# Side-chain swaps in a minibinder against 5-hydroxyisourate hydrolase

The target is 5-hydroxyisourate hydrolase, an enzyme of uric acid breakdown. Its binding site is a stretch of β-sheet, including the C-terminal strand, with neighbouring loops.

Target sequence: MAFCVGSPATGPWPMSGTQESQADGMSEVGKGTLTTHVLNTATGLPAAGLAVRLAQLQEPGLQWMELAQRHTDADGRCQPLLAPGQAKAGTYKLHFETAEYWQGLGHTSFYPFVEVVFIITDPAQKLHVPLLISPYSYTTYRGS

Starting binder, 64 residues: GLERIFHIKVSKEYPESKIEIFNEDGNLLMEDELPNGPIEFANGVEYESEDDDYIYYVLRTPKQ

In silico complex, binder last:
């Protein structure tokens, strides 16, 4: 409930140029509940062909259960790691096979992989967890 | 030089903020919308300036 949020005064809110079809969850980027986007900051190019895996922490036992595996495309994106209706509240991690990626480019990576561990509290929210990588560092960001 | 410089432009529209990342020549390299604005960076990104609509940051990384 967002009583304090002012409504935009503009007219009707168009969705896309097509109908707000129920198939929105089957569309690509921007329709999934969890997405990523990876930029190679050593080159200034998208990180293409990077393997990305999503896992959820299982309780009890504290074991990671893999939910999805993707490879980034030429734009450094991939299909959503969680489709609409798949997200649950809980602890998750994105695992990026960055050393394999750097080795394929002829570079040695300081990090054997990069993992971003995060909490989903509202599984109805779209989430975007991007990554900026170089052989020696990584940075992520999100909306707060 | 010995570094690549990236200019980052973040909109002040909430809760959905747009982020645009440019190289030093002004070419757009990456663009996304994040639904839970405002955007915060884990590290490595330096605040530069802002105006009414945007916050500007700089990221410097060593060249390959």

The binder's fourth strand makes backbone hydrogen bonds along the target's tail, which runs through Tyr141 and Arg142 to Ser144. Its third strand crosses target Leu39 and Leu132 and a polar group made up of His37, Arg77 and His128.

All structures and binding effects here are computed, and however plausible, none has been measured. Each trial is compared with the baseline, the best design up to that point.

## Trial 1: Pro35Asp/Pro38Asp

Replacing both binder prolines with aspartate raises predicted affinity. In the third strand, Pro35 rests against target Lys126, and Asp35 adds a salt bridge to that contact. In the fourth, Asp38 keeps the proline's backbone pairing with target Ser144 but loses another hydrogen bond to it.

Negative charge probably suits this basic region, though neither swap is tested alone. Both enter the baseline.

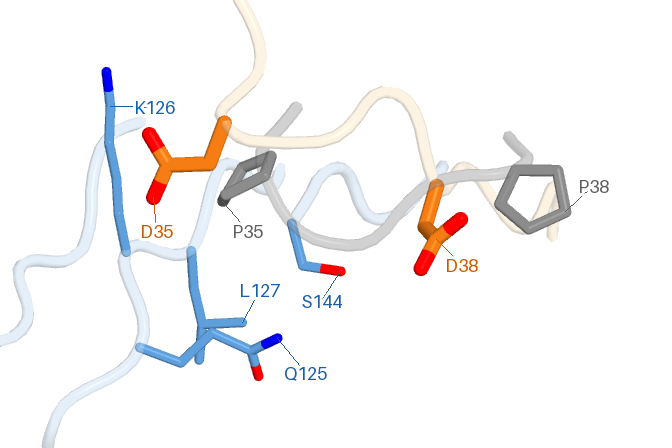
Pro35Asp/Pro38Asp, with old side chains in gray, new ones in orange, and target Gln125, Lys126, Leu127 and Ser144 in blue. In every panel, a dashed line is a polar contact in that particular model; the description keeps to bonds found in a majority of the models.

## Trial 2: Met30Tyr/Glu40Phe

This pair makes a far poorer predicted binder. The binder's Met30 lies among target His37, Leu39, Pro130 and Leu132, while its Glu40 pairs with the backbone of target Arg142. The variant cannot be placed reliably on the target, so its contacts are unknown. A rigid ring may not fit where flexible methionine does, but either swap could be responsible.

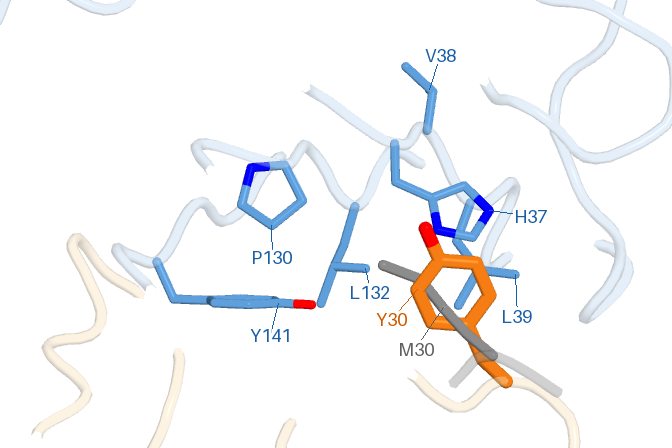
Met30Tyr with target residues including His37, Leu39, Pro130 and Leu132.

## Trial 3: Ile19Val/Asp32Tyr

Predicted affinity falls steeply with these swaps. In the baseline, Ile19 of the second strand touches target Tyr141. Binder Asp32 hydrogen-bonds to target His37 and His128 and forms a salt bridge with Arg77.

No trustworthy bound arrangement emerges for the variant. Trading a compact carboxylate for a large neutral ring plausibly breaks the polar network, although shortening Ile19 may contribute.

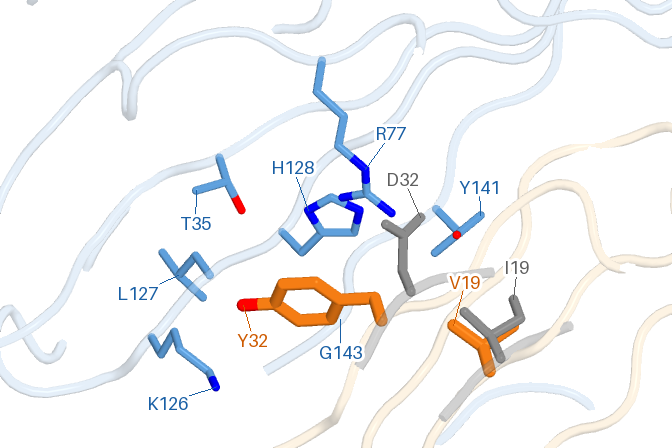
Ile19Val/Asp32Tyr with target residues including Arg77, His128 and Tyr141.

## Trial 4: Leu29Val

The predicted effect of Leu29Val is negative. Both side chains reach from the third strand to target Leu39 and Gly44, but the shorter valine may cover them less well. Elsewhere the binder gains some contacts, while its Met30 loses target Pro130 and its Asp35 loses the salt bridge to Lys126. Leucine stays.

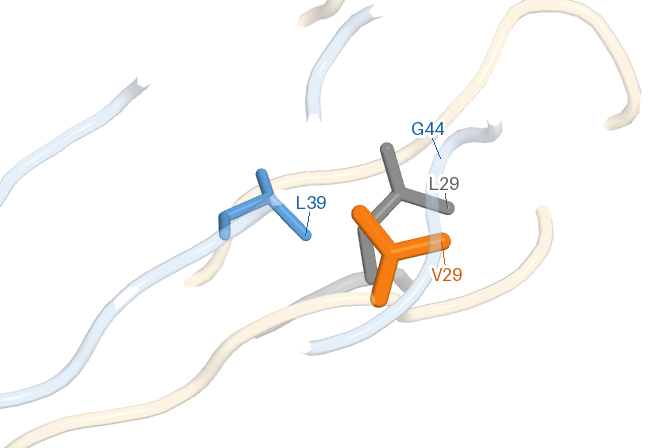
Leu29Val beside target Leu39 and Gly44.

## Trial 5: Val45His/Thr61Val

Together these give a better predicted binder, and both are carried forward. Binder Val45, in the fifth strand, only grazes target Thr139, and His45 has no consistent partner in this model. In the sixth strand, Thr61 brushes target Thr41 and Ser137, whereas Val61 settles against Thr41.

Exchanging a hydroxyl for a methyl may improve that fit, but the two swaps cannot be separated. The gain comes despite loss of the salt bridge between binder Asp35 and target Lys126.

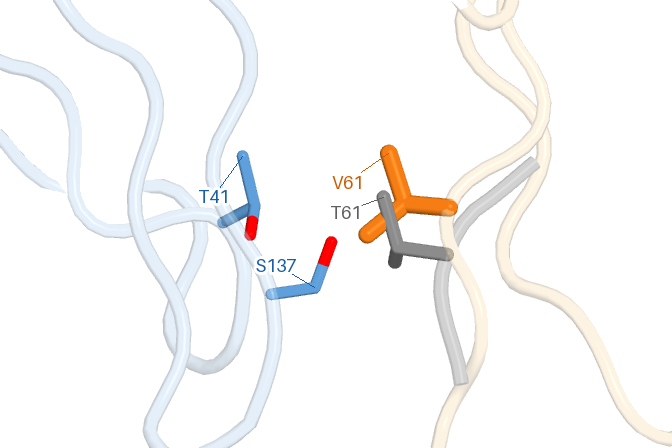
Thr61Val beside target Thr41 and Ser137.

## Trial 6: Ile21Leu/Phe41Val

The predicted effect is strongly negative. Binder Ile21 sits against target Leu132 in the baseline, and binder Phe41 against target Tyr141. With both changed, the model finds no dependable way to dock the binder. The replacements are still hydrophobic, which suggests that size and shape matter at one or both positions.

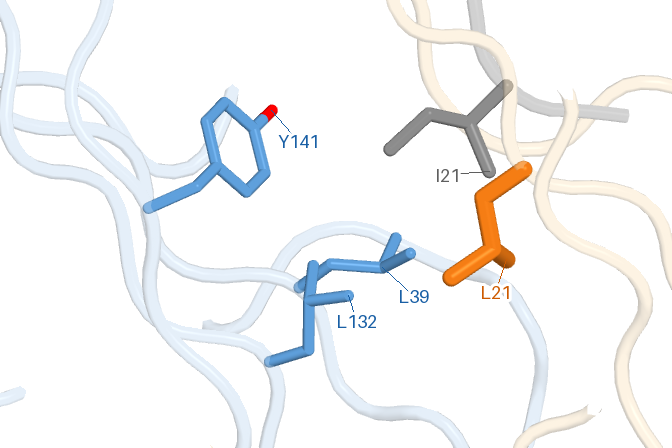
Ile21Leu with target Leu39, Leu132 and Tyr141.

## Trial 7: Ile39Val

Predicted affinity rises with Ile39Val, which joins the baseline. This fourth-strand residue touches target Tyr141 before and after. Further along, binder Asn43 gains hydrogen bonds to target Thr139, while binder Asp35 loses a backbone bond to Ser144. Valine keeps the β-branching that favors strands, and its smaller size may let this segment seat better.

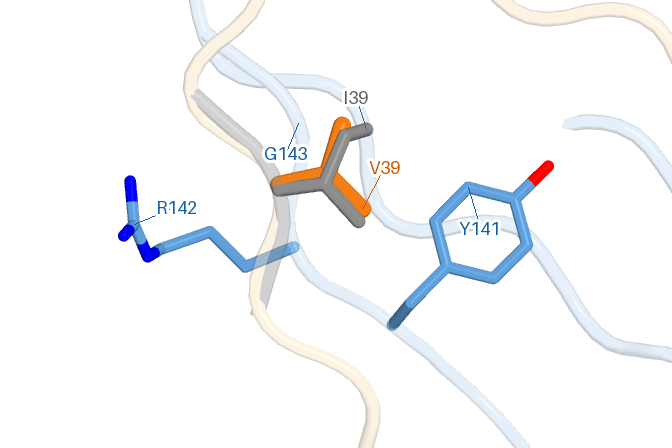
Ile39Val with target Tyr141, Arg142 and Gly143.

## Trial 8: Phe6Tyr

Adding a hydroxyl to this first-strand ring gives a poorer predicted binder. Tyr6 keeps the phenylalanine's contact with target Thr41 and adds a hydrogen bond to its backbone, so the contacts do not explain the decline. Possibly the new bond fails to repay the cost of taking the hydroxyl out of water.

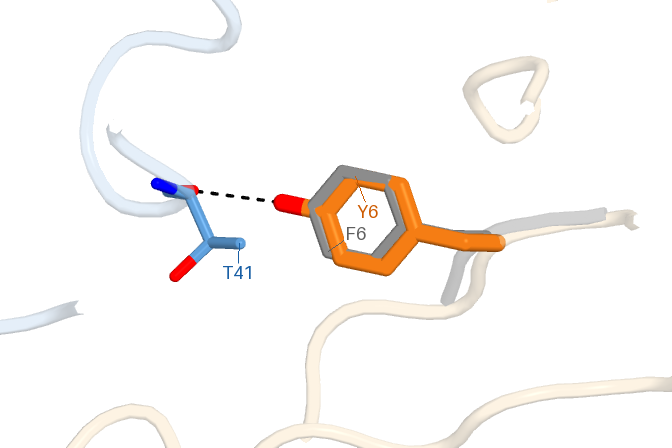
Phe6Tyr beside target Thr41.

## Trial 9: Asp32Glu

Lengthening this acid by one methylene makes predicted affinity fall sharply. Glu32 keeps the salt bridge to target Arg77 and still touches His128, but the aspartate's hydrogen bonds to His37 and His128 disappear. Binder Ile21 also loses target Leu132.

Charge alone appears insufficient here. Aspartate seems to hold its carboxylate at the distance needed to engage the arginine and both histidines, and it stays.

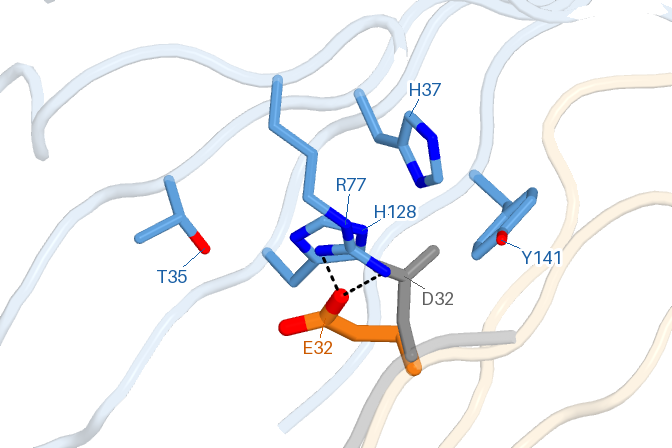
Asp32Glu with target residues including His37, Arg77 and His128.

## Trial 10: Asp35Lys

Reversing the charge at binder position 35 has a negative predicted effect. Asp35 lies against target Lys126, whereas Lys35 only skims that residue and Ser144. Repulsion between the lysines is a likely cause. The baseline has no salt bridge here, but charges can interact over longer distances.

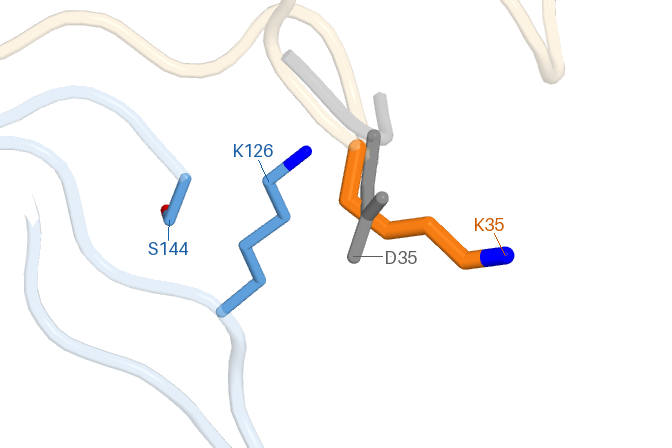
Asp35Lys with target Lys126 and Ser144.

## Trial 11: Glu40Leu/Val61Leu

With these two leucines, predicted affinity falls. Leu40 preserves the backbone pairing and side-chain contact with target Arg142 but cannot make the glutamate's salt bridge. Leu61 reaches target Thr41 and Thr139, where Val61 makes only glancing contacts in the current baseline. Binder Ile21 loses target Leu132.

The lost charge pair may outweigh the added nonpolar contact, though extra bulk at position 61 could also hurt. Neither swap is kept.

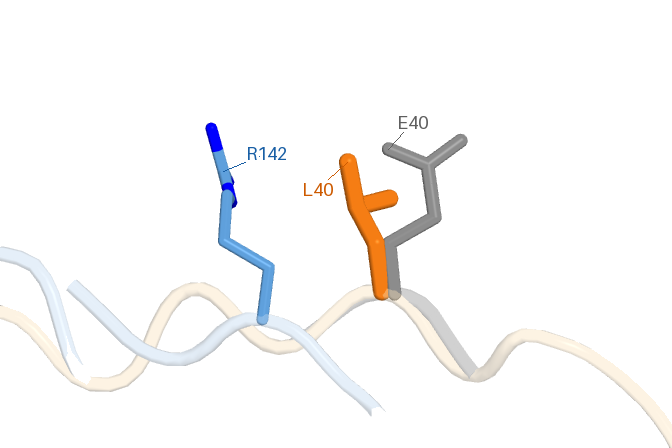
Glu40Leu beside target Arg142.

## Trial 12: Asn36Asp

The predicted effect of this loop swap is positive, and it is carried forward. Asp36 retains the asparagine's backbone bond to target Ser144 and adds another hydrogen bond to that residue. Its neighbour Asp35 also regains backbone pairing with Ser144. The nearly unchanged shape, with a stronger hydrogen-bond acceptor, may help secure the end of the target chain.

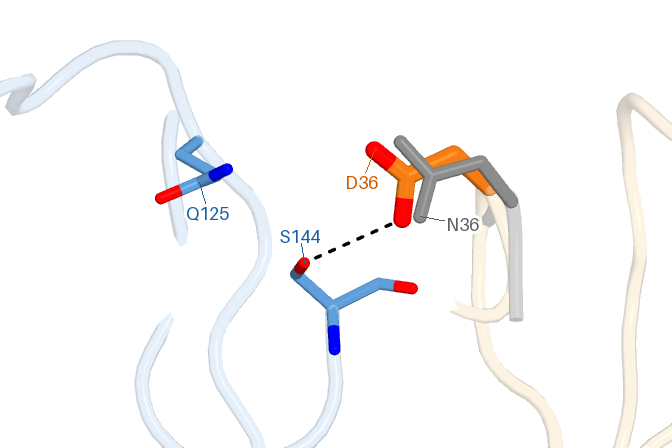
Asn36Asp with target Gln125 and Ser144.

## Trial 13: Leu29Gln

Glutamine at position 29 yields a poorer predicted binder. It meets target Leu39 and Gly44 as leucine does, but an amide is probably less suited to that nonpolar patch. Hydrogen bonds appear elsewhere, while binder Arg4, Ile21 and Val39 lose contact with target Ala42, Leu132 and Tyr141, respectively. Taken with Leu29Val, this suggests that both reach and hydrophobicity count.

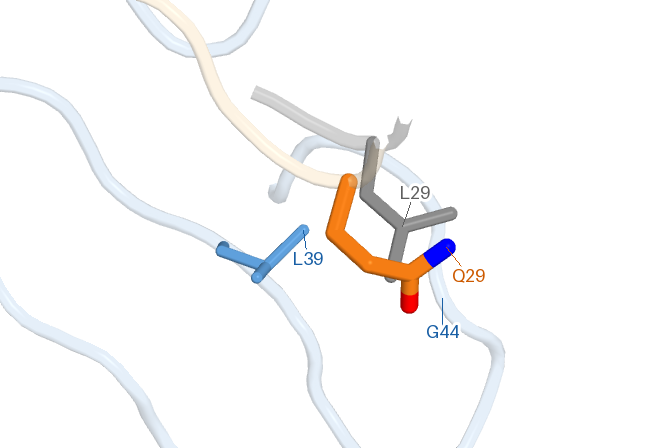
Leu29Gln beside target Leu39 and Gly44.

## Trial 14: Phe41Leu

Phe41Leu brings a large fall in predicted affinity. Leu41 still touches target Tyr141 and also reaches Thr139, while binder Gly37 loses its backbone bond to target Ser144. These changes hardly account for so large a drop. A flat aromatic ring may support Tyr141, or the binder's own fold, better than an aliphatic group, which would also fit the result for Ile21Leu/Phe41Val.

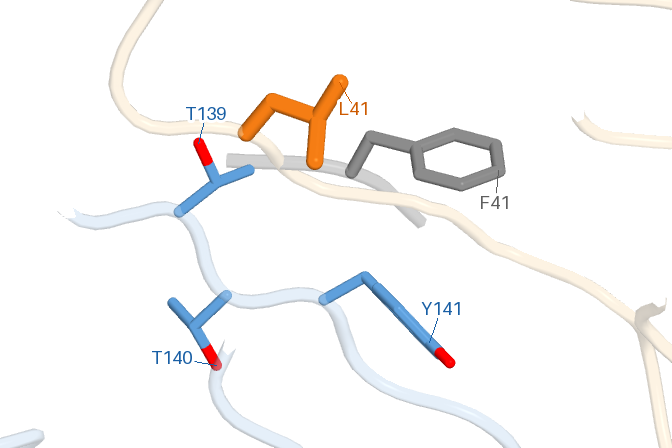
Phe41Leu with target Thr139, Thr140 and Tyr141.

## Trial 15: Pro62Lys

This sixth-strand swap produces a much poorer predicted binder. Pro62 makes only light contact with target Ser134 and Ser137, and Lys62 makes none that persists. The contacts leave the loss unexplained, although proline's restraint on the backbone may matter.

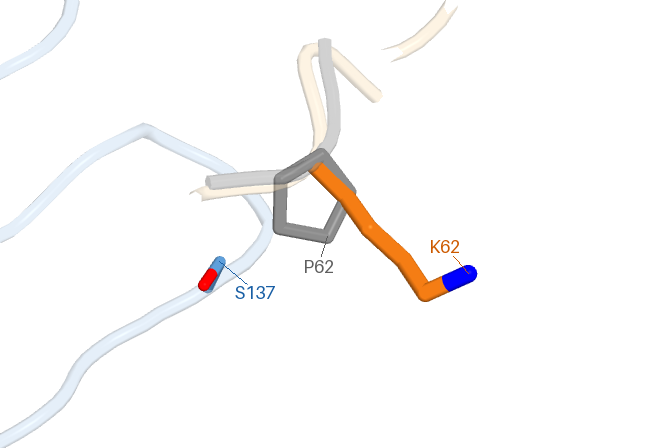
Pro62Lys near target Ser137.

## Trial 16: Asp35Tyr

For Asp35Tyr, the predicted effect is strongly negative. The ring lies against target Lys126 and Leu127, but the aspartate's backbone bond to Ser144 is gone. Binder Asp36 loses its added hydrogen bond to Ser144, and binder Met30 and Leu34 lose target Pro130 and His128, respectively. The bulky neutral residue may displace this segment, besides removing a favorable charge.

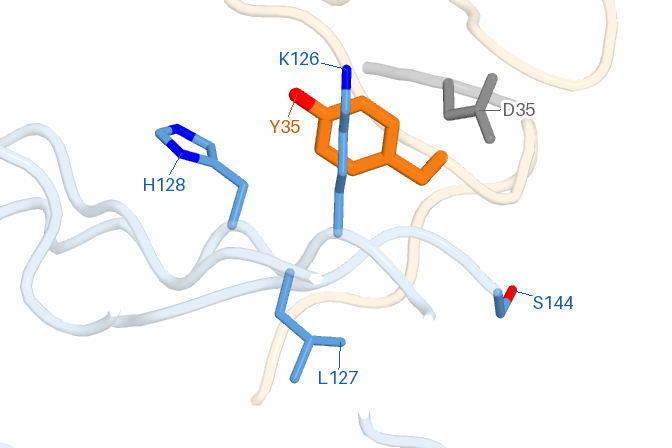
Asp35Tyr with target Lys126, Leu127, His128 and Ser144.

## Pro35Asp/Asn36Asp/Pro38Asp/Ile39Val/Val45His/Thr61Val

The best design overall is the baseline set in trial 12, which includes the swaps from trials 1, 5 and 7. It is a far better predicted binder than the start, and its interface is modelled with confidence.

Final binder: GLERIFHIKVSKEYPESKIEIFNEDGNLLMEDELDDGDVEFANGHEYESEDDDYIYYVLRVPKQ

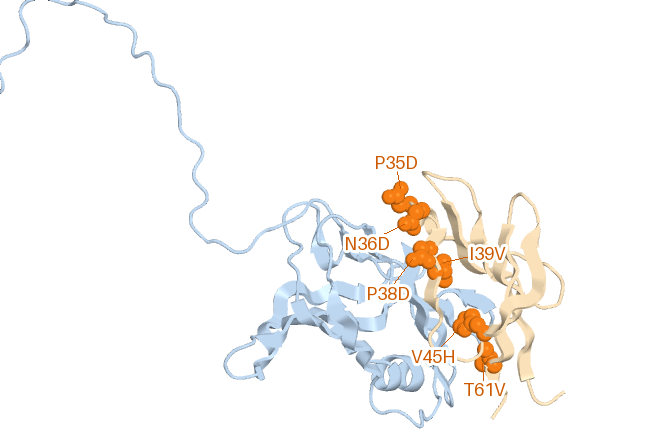
The final complex, with the target in pale blue, the binder in pale orange and side chains that differ from the start as orange spheres.

## What this target wants from a binder

The predictions favor backbone pairing along target Thr140, Arg142 and Ser144, supported by acidic side chains. On the binder, aspartate is preferred at positions 35 and 36, and Asp38 and Glu40 both form salt bridges with target Arg142 in the final model. Position 32 calls for aspartate's short reach to target His37, Arg77 and His128.

The nonpolar contacts appear to depend on shape. Against target Tyr141, the predictions favor a binder with aromatic Phe41 and small Val39, and over target Leu39 and Gly44 they favor Leu29. Binder Ile19, Ile21 and Met30 are sensible to retain, as are His45 and Val61, though the evidence for each comes only from paired swaps.

The models argue against a longer acid at binder position 32, a positive or bulky residue at 35, a shorter or polar one at 29, an aliphatic one at 41, tyrosine at 6 and lysine in place of Pro62. An added contact does not guarantee higher predicted affinity, and even a conservative swap can cost a great deal.